# Changing an antibody Fv against an ACT domain-containing protein

The target is an ACT domain-containing protein from Nitrososphaerota.

Target sequence: MSRRRLLVRLSNSYEAVLKLLLFAKQGRISLRELHLKSDDDEISAEMVVEAPPEKVDWFVKKASGSPIVIECRSLE

Starting Fv, numbered sequentially along each chain: VH: QVQLQQSGAELVKPGASVKISCKASGYTFTSYYMNWVKQRPGKGLEWIGQIRTRDGITNYNGKFKGKATLTADKSSSTAYMQFSSLTSEDSAVYFCARTREGGSESMDYWGQGTTLTVSS VL: DIQMTQTTSSLSASLGDRVSISCRASQDILGFLNWYQQKPDGTVKLLIHYASTLQSGVPSRFSGSGFGTDYSLTITNLEQEDIATYFCQQYLNNPYTFGAGTKLEIK

Predicted structure:
């Protein structure tokens, strides 16, 4: 198990946030915190997740390669 | 004016390889994924995969992993799909279609299609 | 894989009619569904994204509805140019999958 802080930049839409949470569900990621801020163009999501390192790595790769996600990276 | 111009029809033998091109113009190529879709008569449409043109990250339909290879050339604004080990099941029309990065995950513009015929 | 079912393979209607084309998902897809039109010459364009959002440049006589597993595309005041095959497509999960299509003919 590891606790990771992630920054995710999304399209400014409800469907982008829904999709991000679905990725977390698919990866069986325990979501500890989710902080969303929006502006006219983007939603910035700061996530604190807890899961085995390989599942967190899967989630970051999945989100990073998805069209509704502009960027996903680990802050640690 | 957005255009996705695909390469011409291909007639090939089983076991061969083929590379189909999709040249983009009228928009910022590197702001989009390029999708590839297969259409066989009576079989409908199958999503093959997509490539993020700015850095080459790919997402494949697992059915097409190892069969199709997606690449993109930023300097020519051209996406490519290469098939290997062709069989008659690969005879189809193949479309490229773009999806905006950070957008709605829809294929909002499609190329004209490329007919591939695999015959012995 | 999520299966998309369009039970009606072809549909015949008159100019000016209202028609609805159904699409059913094998599991809840939460509105992550697009509609595409393929003209007889093979050209394809996006009509609707996220179940009900009309793509820019698409006539307002097209509309989409549904959530969960049951979705529909409605066309009112049918015109000759609406002769086409209509496909639904889910994008909840890889692989993205399409319905088999519904061919619309006008008498």
């Amino acid at each position: 198990m590891s606790r990771r802080r992630l920054l995710v930049r999304l399209s400014n839409s409800y469907e982008a946030v829904l999709k991000l949470l679905l990725f977390a569900k698919q990866g069986r990621i325990s979501l500890r915190e989710l902080h969303l801020k929006s502006d006219d163009d983007e939603i910035s999501a700061e996530m604190v997740v807890e899961a085995p390192p390989e599942k967190v790595d899967w989630f970051v790769k999945k989100a990073s390669g998805s069209p509704i996600v502009i960027e996903c990276r680990s802050l640690e | 004016q957005v255009q996705l111009q695909q390469s011409g029809a291909e007639l090939v033998k089983p076991g061969a390889s083929v590379k189909i091109s999709c040249k983009a113009s009228g928009y910022t190529f590197t702001s989009y994924y390029m999708n590839w879709v297969k259409q066989r008569p009576g079989k409908g449409l199958e999503w093959i995969g997509q490539i993020r043109t700015r850095d080459g990250i790919t997402n494949y339909n697992g059915k097409f992993k190892g069969k199709a290879t997606l690449t993109a050339d930023k300097s020519s604004s051209t996406a490519y799909m290469q098939f290997s080990s062709l069989t008659s099941e690969d005879s189809a029309v193949y479309f490229c279609a773009r999806t905006r990065e950070g957008g709605s995950e829809s294929m909002d513009y499609w190329g004209q299609g490329t007919t591939l015929t695999v015959s012995s | 894989d999520i299966q998309m079912t369009q039970t009606t393979s072809s549909l015949s209607a008159s100019l000016g009619d209202r028609v609805s084309i159904s699409c059913r998902a094998s599991q809840d897809i939460l509105g992550f569904l697009n509609w595409y039109q393929q003209k007889p010459d093979g050209t394809v364009k996006l009509l609707i994204h996220y179940a009900s959002t009309l793509q820019s440049g698409v006539p307002s006589r097209f509309s989409g509805s549904g959530f969960g597993t049951d979705y529909s595309l409605t066309i009112t005041n049918l015109e000759q140019e609406d002769i086409a095959t209509y496909f639904c497509q889910q994008y909840l999960n890889n692989p993205y999958t399409f319905g088999a299509g519904t061919k619309l003919e006008i008498k």

All structures here are computed, and each effect comes from comparing predicted interfaces rather than from measurement.

## The loops facing the target's helix

Trial 1 makes light N93->D in CDR-L3, and predicted affinity is about the same as for the parent, the best design so far. The asparagine hydrogen-bonds to target Q26, whereas the similarly sized but charged aspartate only grazes it. Light F32 also loses contact with target L22. Neither contact seems essential, and the parent keeps N93.

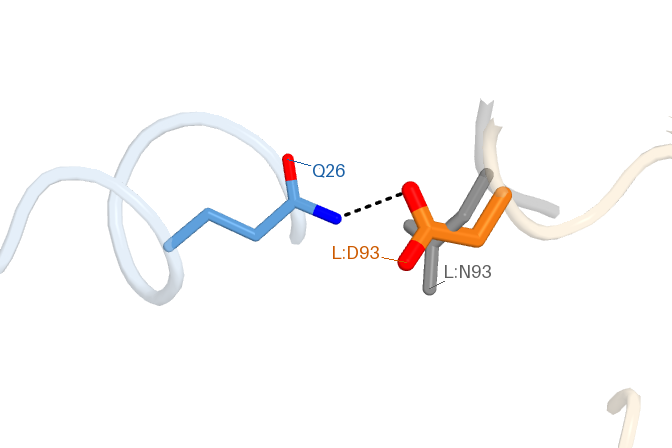
Light N93->D beside target Q26, with the old side chain in gray, the new one in orange and target residues in blue. The close-ups each come from a single predicted structure, whose polar contacts are dashed; the description keeps to bonds found in a majority of the models.

Trial 2, heavy E105->Y in CDR-H3, gives much lower predicted affinity. The glutamate forms a salt bridge with target K19, hydrogen-bonds to target S66 and rests against P67 and I68. With tyrosine, the model finds no reliable binding arrangement. A bulky, neutral ring probably cannot replace a carboxylate that links the target's helix to its neighbouring loop, so E105 stays.

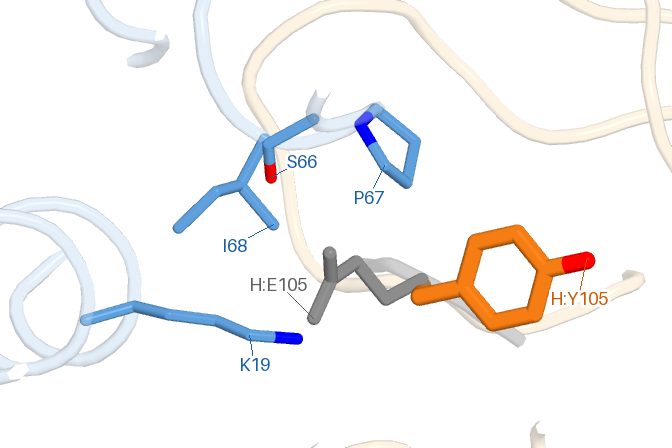
Heavy E105->Y with target K19, S66, P67 and I68.

With light F32->H in CDR-L1, trial 3 has a predicted affinity far below the parent's. The phenylalanine lies across target E15, K19 and L22, where it can cover both the leucine and the hydrocarbon stems of the charged residues. The histidine variant cannot be placed with confidence. Its smaller, more polar ring is likely a poor cover for this patch, and F32 is retained.

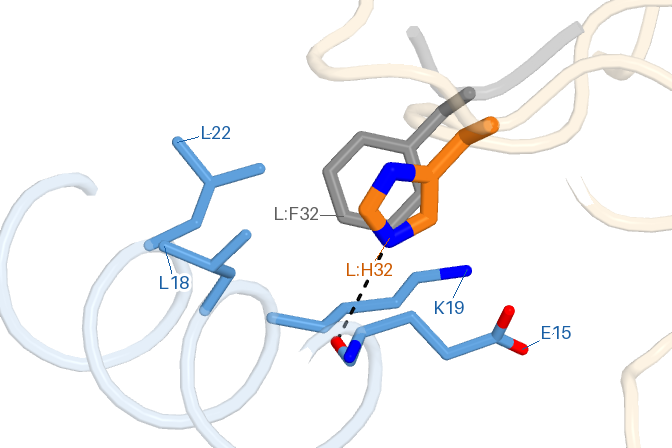
Light F32->H with target E15, L18, K19 and L22.

## Around target S64 to P67

Trial 4 combines heavy Y33->D in CDR-H1 with heavy E105->D, and predicted affinity is much lower. In the parent, Y33 hydrogen-bonds to the backbone of target G65 and leans on P67. The variant has no dependable modelled complex. Aspartate removes the ring at position 33, and at 105 it keeps the charge but shortens the reach toward target K19. Either could be responsible, and both changes are dropped.

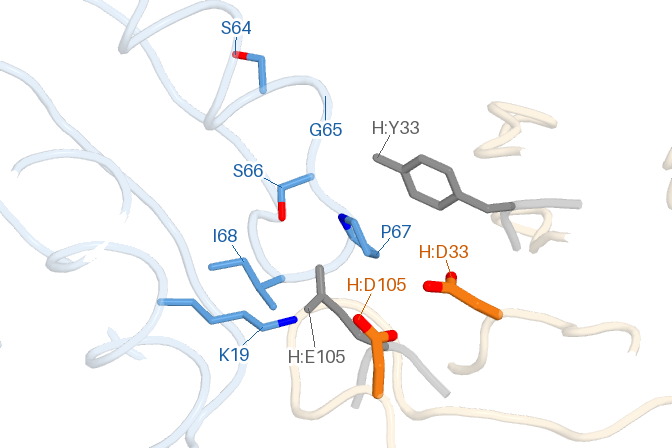
Heavy Y33->D and E105->D with target K19 and S64 through I68.

In trial 5, heavy T99->D in CDR-H3 leaves predicted affinity far lower. The threonine sits against target P67, while the aspartate leaves the position of the Fv uncertain. A plausible reason is that a carboxylate beside the nonpolar proline ring gives up water without gaining a charged partner. The parent keeps T99.

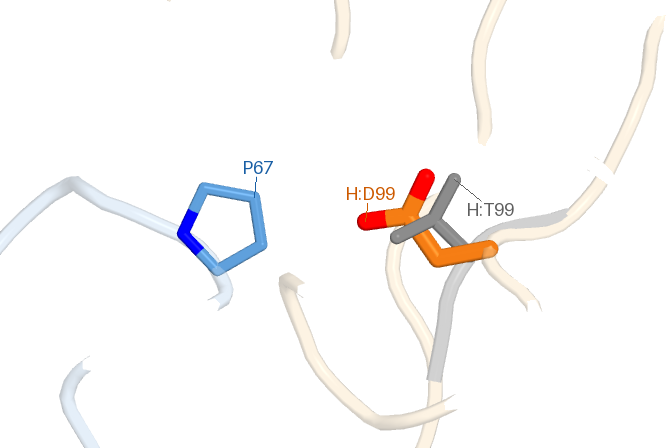
Heavy T99->D near target P67, with the variant laid onto the parent's pose.

Heavy R52->V in CDR-H2 is trial 6, and again predicted affinity is much lower. The arginine donates a hydrogen bond to the backbone of target S64. With valine, no convincing arrangement emerges. A short hydrocarbon side chain has neither the reach nor the donor groups for that bond, which may explain the result. R52 remains.

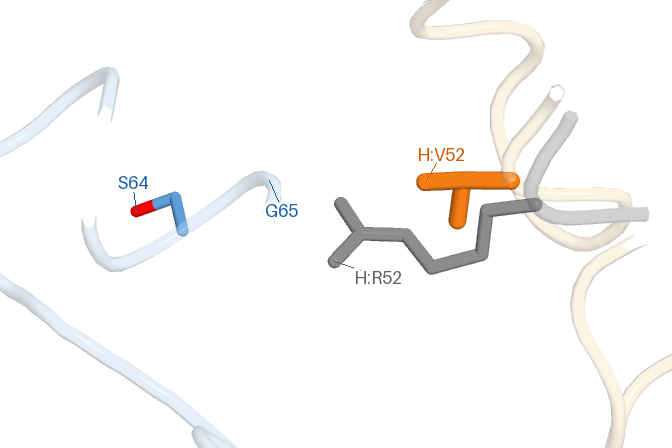
Heavy R52->V with target S64 and G65.

Trial 7 introduces light Y96->W in CDR-L3, with little effect on predicted affinity. The tyrosine only brushes target P67, and the larger tryptophan makes no consistent target contact. Elsewhere, heavy G103 loses its backbone hydrogen bond to target S11, and light L30 and F32 lose contact with target L22. The contacts do not explain why these losses cost so little. The change is not carried forward.

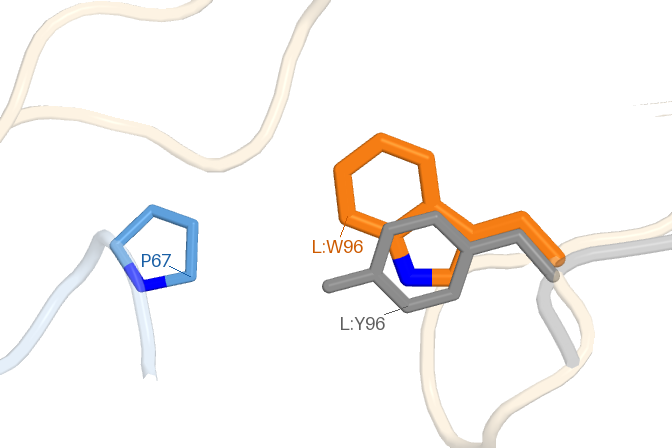
Light Y96->W near target P67.

## Heavy positions 33 and 102

Trial 8 is heavy Y33->F, and predicted affinity is essentially unchanged. Removing the hydroxyl ends the hydrogen bond to the backbone of target G65, but the remaining ring lies against G65, S66 and P67. This suggests that covering this stretch of the target matters more than the hydrogen bond. With no gain, the parent keeps its tyrosine.

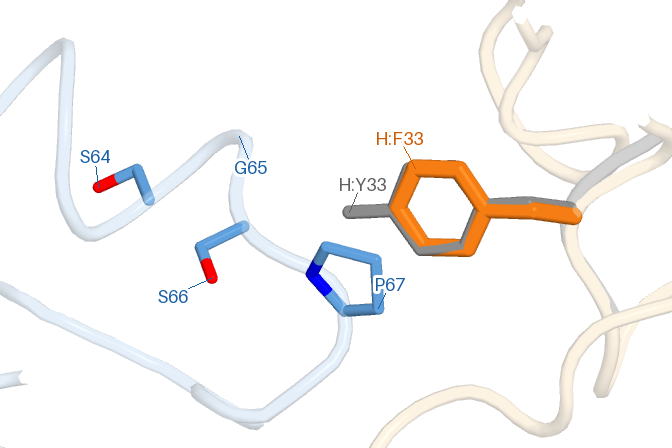
Heavy Y33->F with target S64, G65, S66 and P67.

Predicted affinity with heavy Y33->V, in trial 9, is lower. Valine still meets target P67 but no longer reaches G65. Heavy T99 loses contact with P67, and heavy G103 loses its bond to target S11. In exchange, heavy E105 settles against target K19 and light Y91 gains a hydrogen bond to target E15. Since phenylalanine is tolerated here, the likely problem is the loss of a broad ring. Valine is not kept.

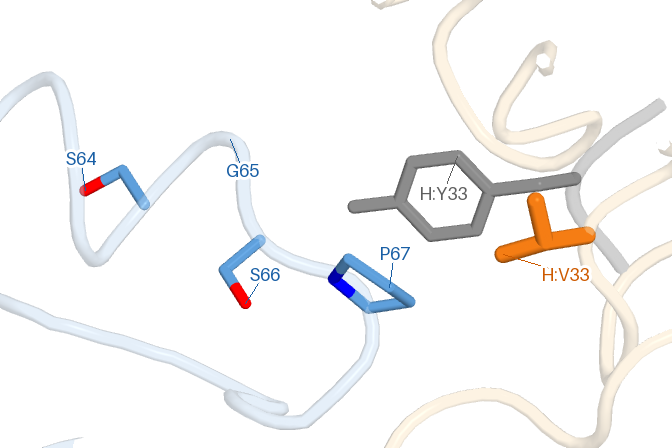
Heavy Y33->V with target S64, G65, S66 and P67.

Trial 10 pairs heavy Y33->V with heavy G102->L in CDR-H3, and predicted affinity is lower than the parent's. The glycine uses its backbone to hydrogen-bond to target S11 and to the backbone of P67. Leucine keeps the P67 bond and lies against S11, I68 and I70, but the S11 bond disappears. As before, V33 contacts only P67, and heavy T99 loses that contact. The added hydrophobic surface does not make up the deficit seen with valine alone, and the pair is discarded.

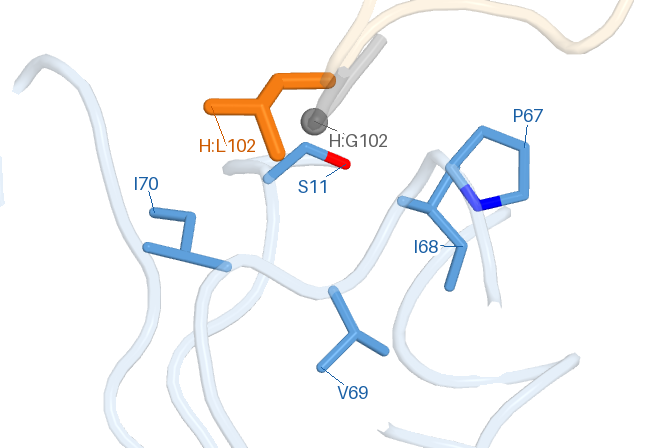
Heavy G102->L with target S11, P67, I68, V69 and I70.

Trial 11 makes heavy G102->L by itself, and predicted affinity is much lower. In place of the glycine's close backbone pairing with target S11 and P67, the model offers no trustworthy complex. Glycine may give the loop the room and flexibility to approach this closely. The contacts do not show why leucine fares less badly alongside V33, but neither design matches the parent, so G102 stays.

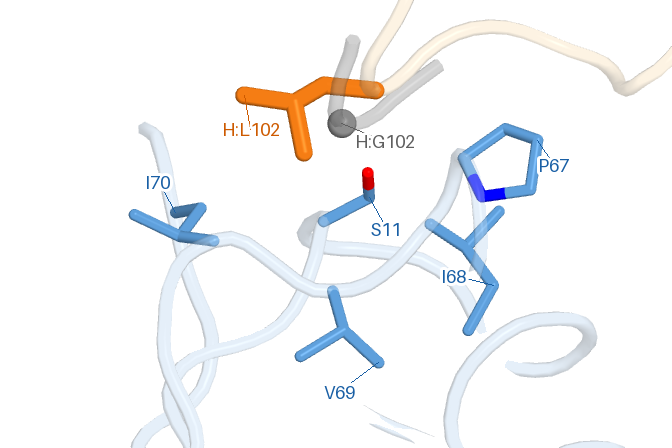
Heavy G102->L as a single change, with target S11 and P67 through I70.

Trial 12, heavy Y33->W, has higher predicted affinity. Tryptophan gives up the hydrogen bond to target G65 and instead lies against G65 and P67. The T99 contact with P67 and the G103 bond to S11 also fade, just as with valine, so those heavy-chain losses alone do not decide the outcome. The series suggests that a broad aromatic face suits the exposed glycine backbone and proline ring: valine falls short, phenylalanine matches tyrosine, and the larger indole does better. This design becomes the parent.

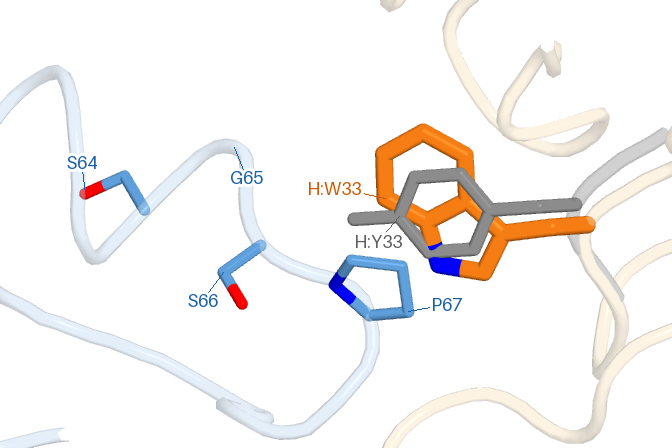
Heavy Y33->W with target S64, G65, S66 and P67.

## The edges of the interface

Trial 13 adds heavy S31->G in CDR-H1, and predicted affinity stays level with the new parent. Neither serine nor glycine makes a lasting contact with the target. Although the position is close to W33 in sequence, its side chain appears to contribute little, and the parent keeps S31.

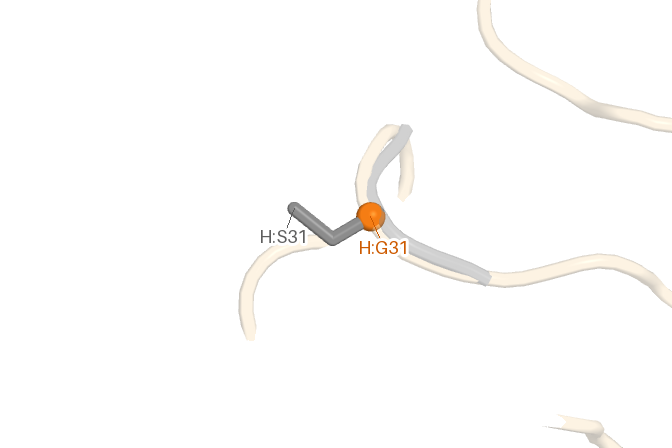
Heavy S31->G, with no target residue close enough to be drawn.

For heavy S104->N in CDR-H3, trial 14 shows no clear difference in predicted affinity. The serine has only a glancing contact with target E15. Asparagine is longer and can form hydrogen bonds, but it finds no regular partner on the target. Little seems to be lost or gained, and the change is set aside.

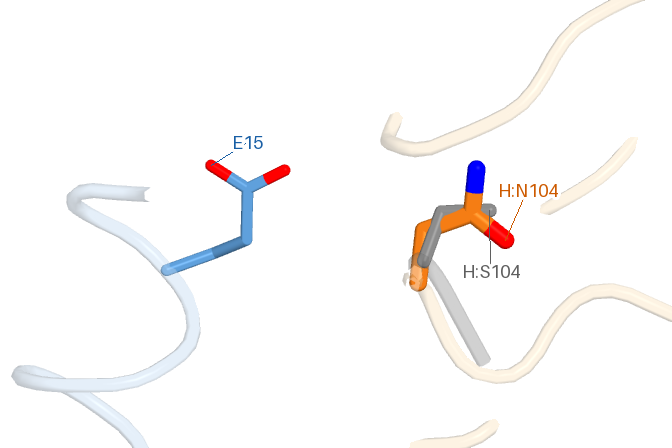
Heavy S104->N near target E15.

Trial 15 returns to light N93->D, now with heavy W33 present, and predicted affinity is about the same. In this parent the asparagine merely skims target Q26, while the aspartate forms a salt bridge with target K62. Exposed charges are already well solvated, so pairing them can bring little net benefit, which may be the case here. N93 is retained.

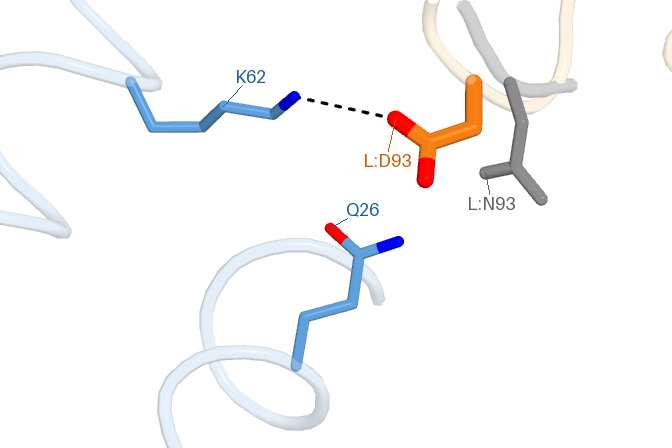
Light N93->D with target Q26 and K62.

In trial 16, heavy E101->I in CDR-H3 gives higher predicted affinity. The glutamate lightly touches target P67 and I70. Isoleucine is just as lightly engaged, though it also reaches V69. So small a difference in contacts does not fully explain the gain, but a hydrocarbon side chain plausibly suits these nonpolar neighbours better than a charge does. The parent now carries heavy W33 and I101.

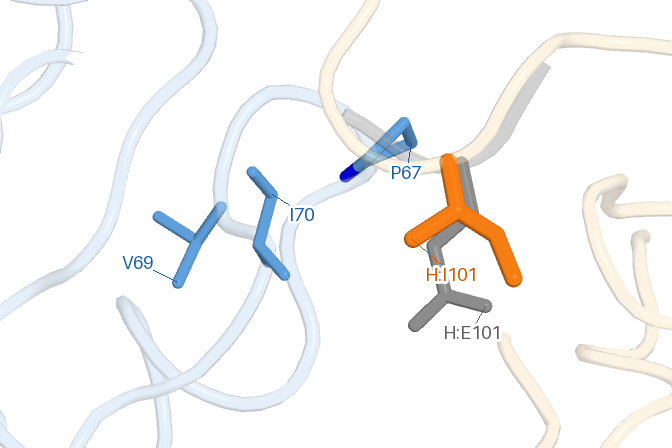
Heavy E101->I with target P67, V69 and I70.

Trial 17 combines heavy T99->I with light L30->F in CDR-L1, and predicted affinity is higher. Isoleucine, like the threonine in this parent, only grazes target P67, but it removes a polar group from beside the proline. Phenylalanine takes over the leucine's contact with target L22, and nearby light F32 gains a contact with target L18. Fuller coverage of the helix could help, as could the less polar residue at 99, but neither change is tested alone. Both are kept.

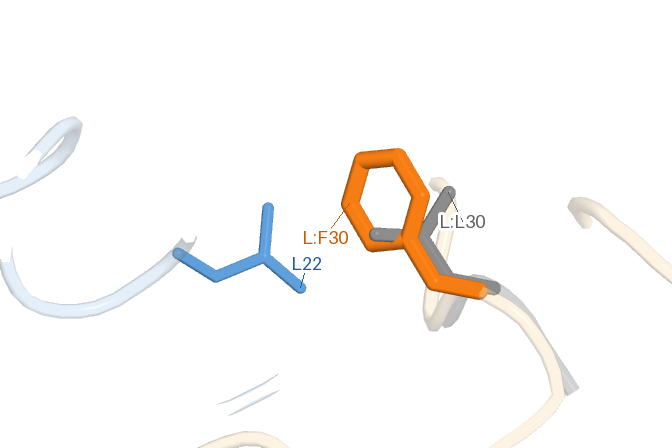
Light L30->F beside target L22.

## What the target wants from a binder

The best design overall comes from trial 17 and carries heavy Y33->W, T99->I and E101->I together with light L30->F. Its predicted affinity is much higher than that of the starting Fv, and its interface is modelled with confidence.

Final sequence: VH: QVQLQQSGAELVKPGASVKISCKASGYTFTSYWMNWVKQRPGKGLEWIGQIRTRDGITNYNGKFKGKATLTADKSSSTAYMQFSSLTSEDSAVYFCARIRIGGSESMDYWGQGTTLTVSS VL: DIQMTQTTSSLSASLGDRVSISCRASQDIFGFLNWYQQKPDGTVKLLIHYASTLQSGVPSRFSGSGFGTDYSLTITNLEQEDIATYFCQQYLNNPYTFGAGTKLEIK

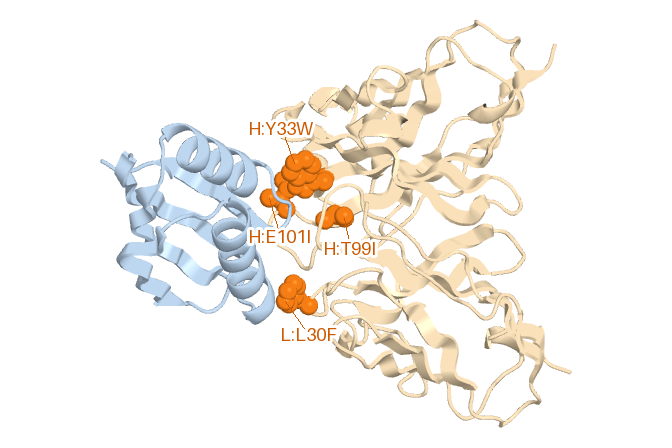
The whole final complex, with the target in pale blue, the Fv in pale orange and the side chains that differ from the start as orange spheres.

The predictions favor aromatic cover on two parts of the target. Over G65 and P67, heavy position 33 needs a broad ring, with tryptophan the best of those tried. Along the helix, light F32 covers target E15, L18, K19 and L22, supported by light F30 at L22 and light Y50 at E15. Near target P67, V69 and I70, isoleucine is preferred to glutamate at heavy 101. It is also accommodated at heavy 99, though its own contribution there is unknown.

The predictions also favor keeping the polar anchors. Heavy E105 supplies a long acidic side chain for target K19, heavy R52 reaches the backbone of target S64, and heavy G102 pairs through its backbone with target S11 and P67. The final model also has hydrogen bonds from heavy N59 and R54 to the backbones of target G65 and I70, and between the light Y91 backbone and target K19, although no trial changes those positions.

The changes to avoid are a small side chain at heavy 33, aspartate at heavy 99, leucine at heavy 102, histidine at light 32, and replacements that strip heavy R52 or E105 of charge and reach. The changes tried at heavy 31 and 104 and light 93 and 96 leave predicted affinity much as it is, even when one adds a salt bridge.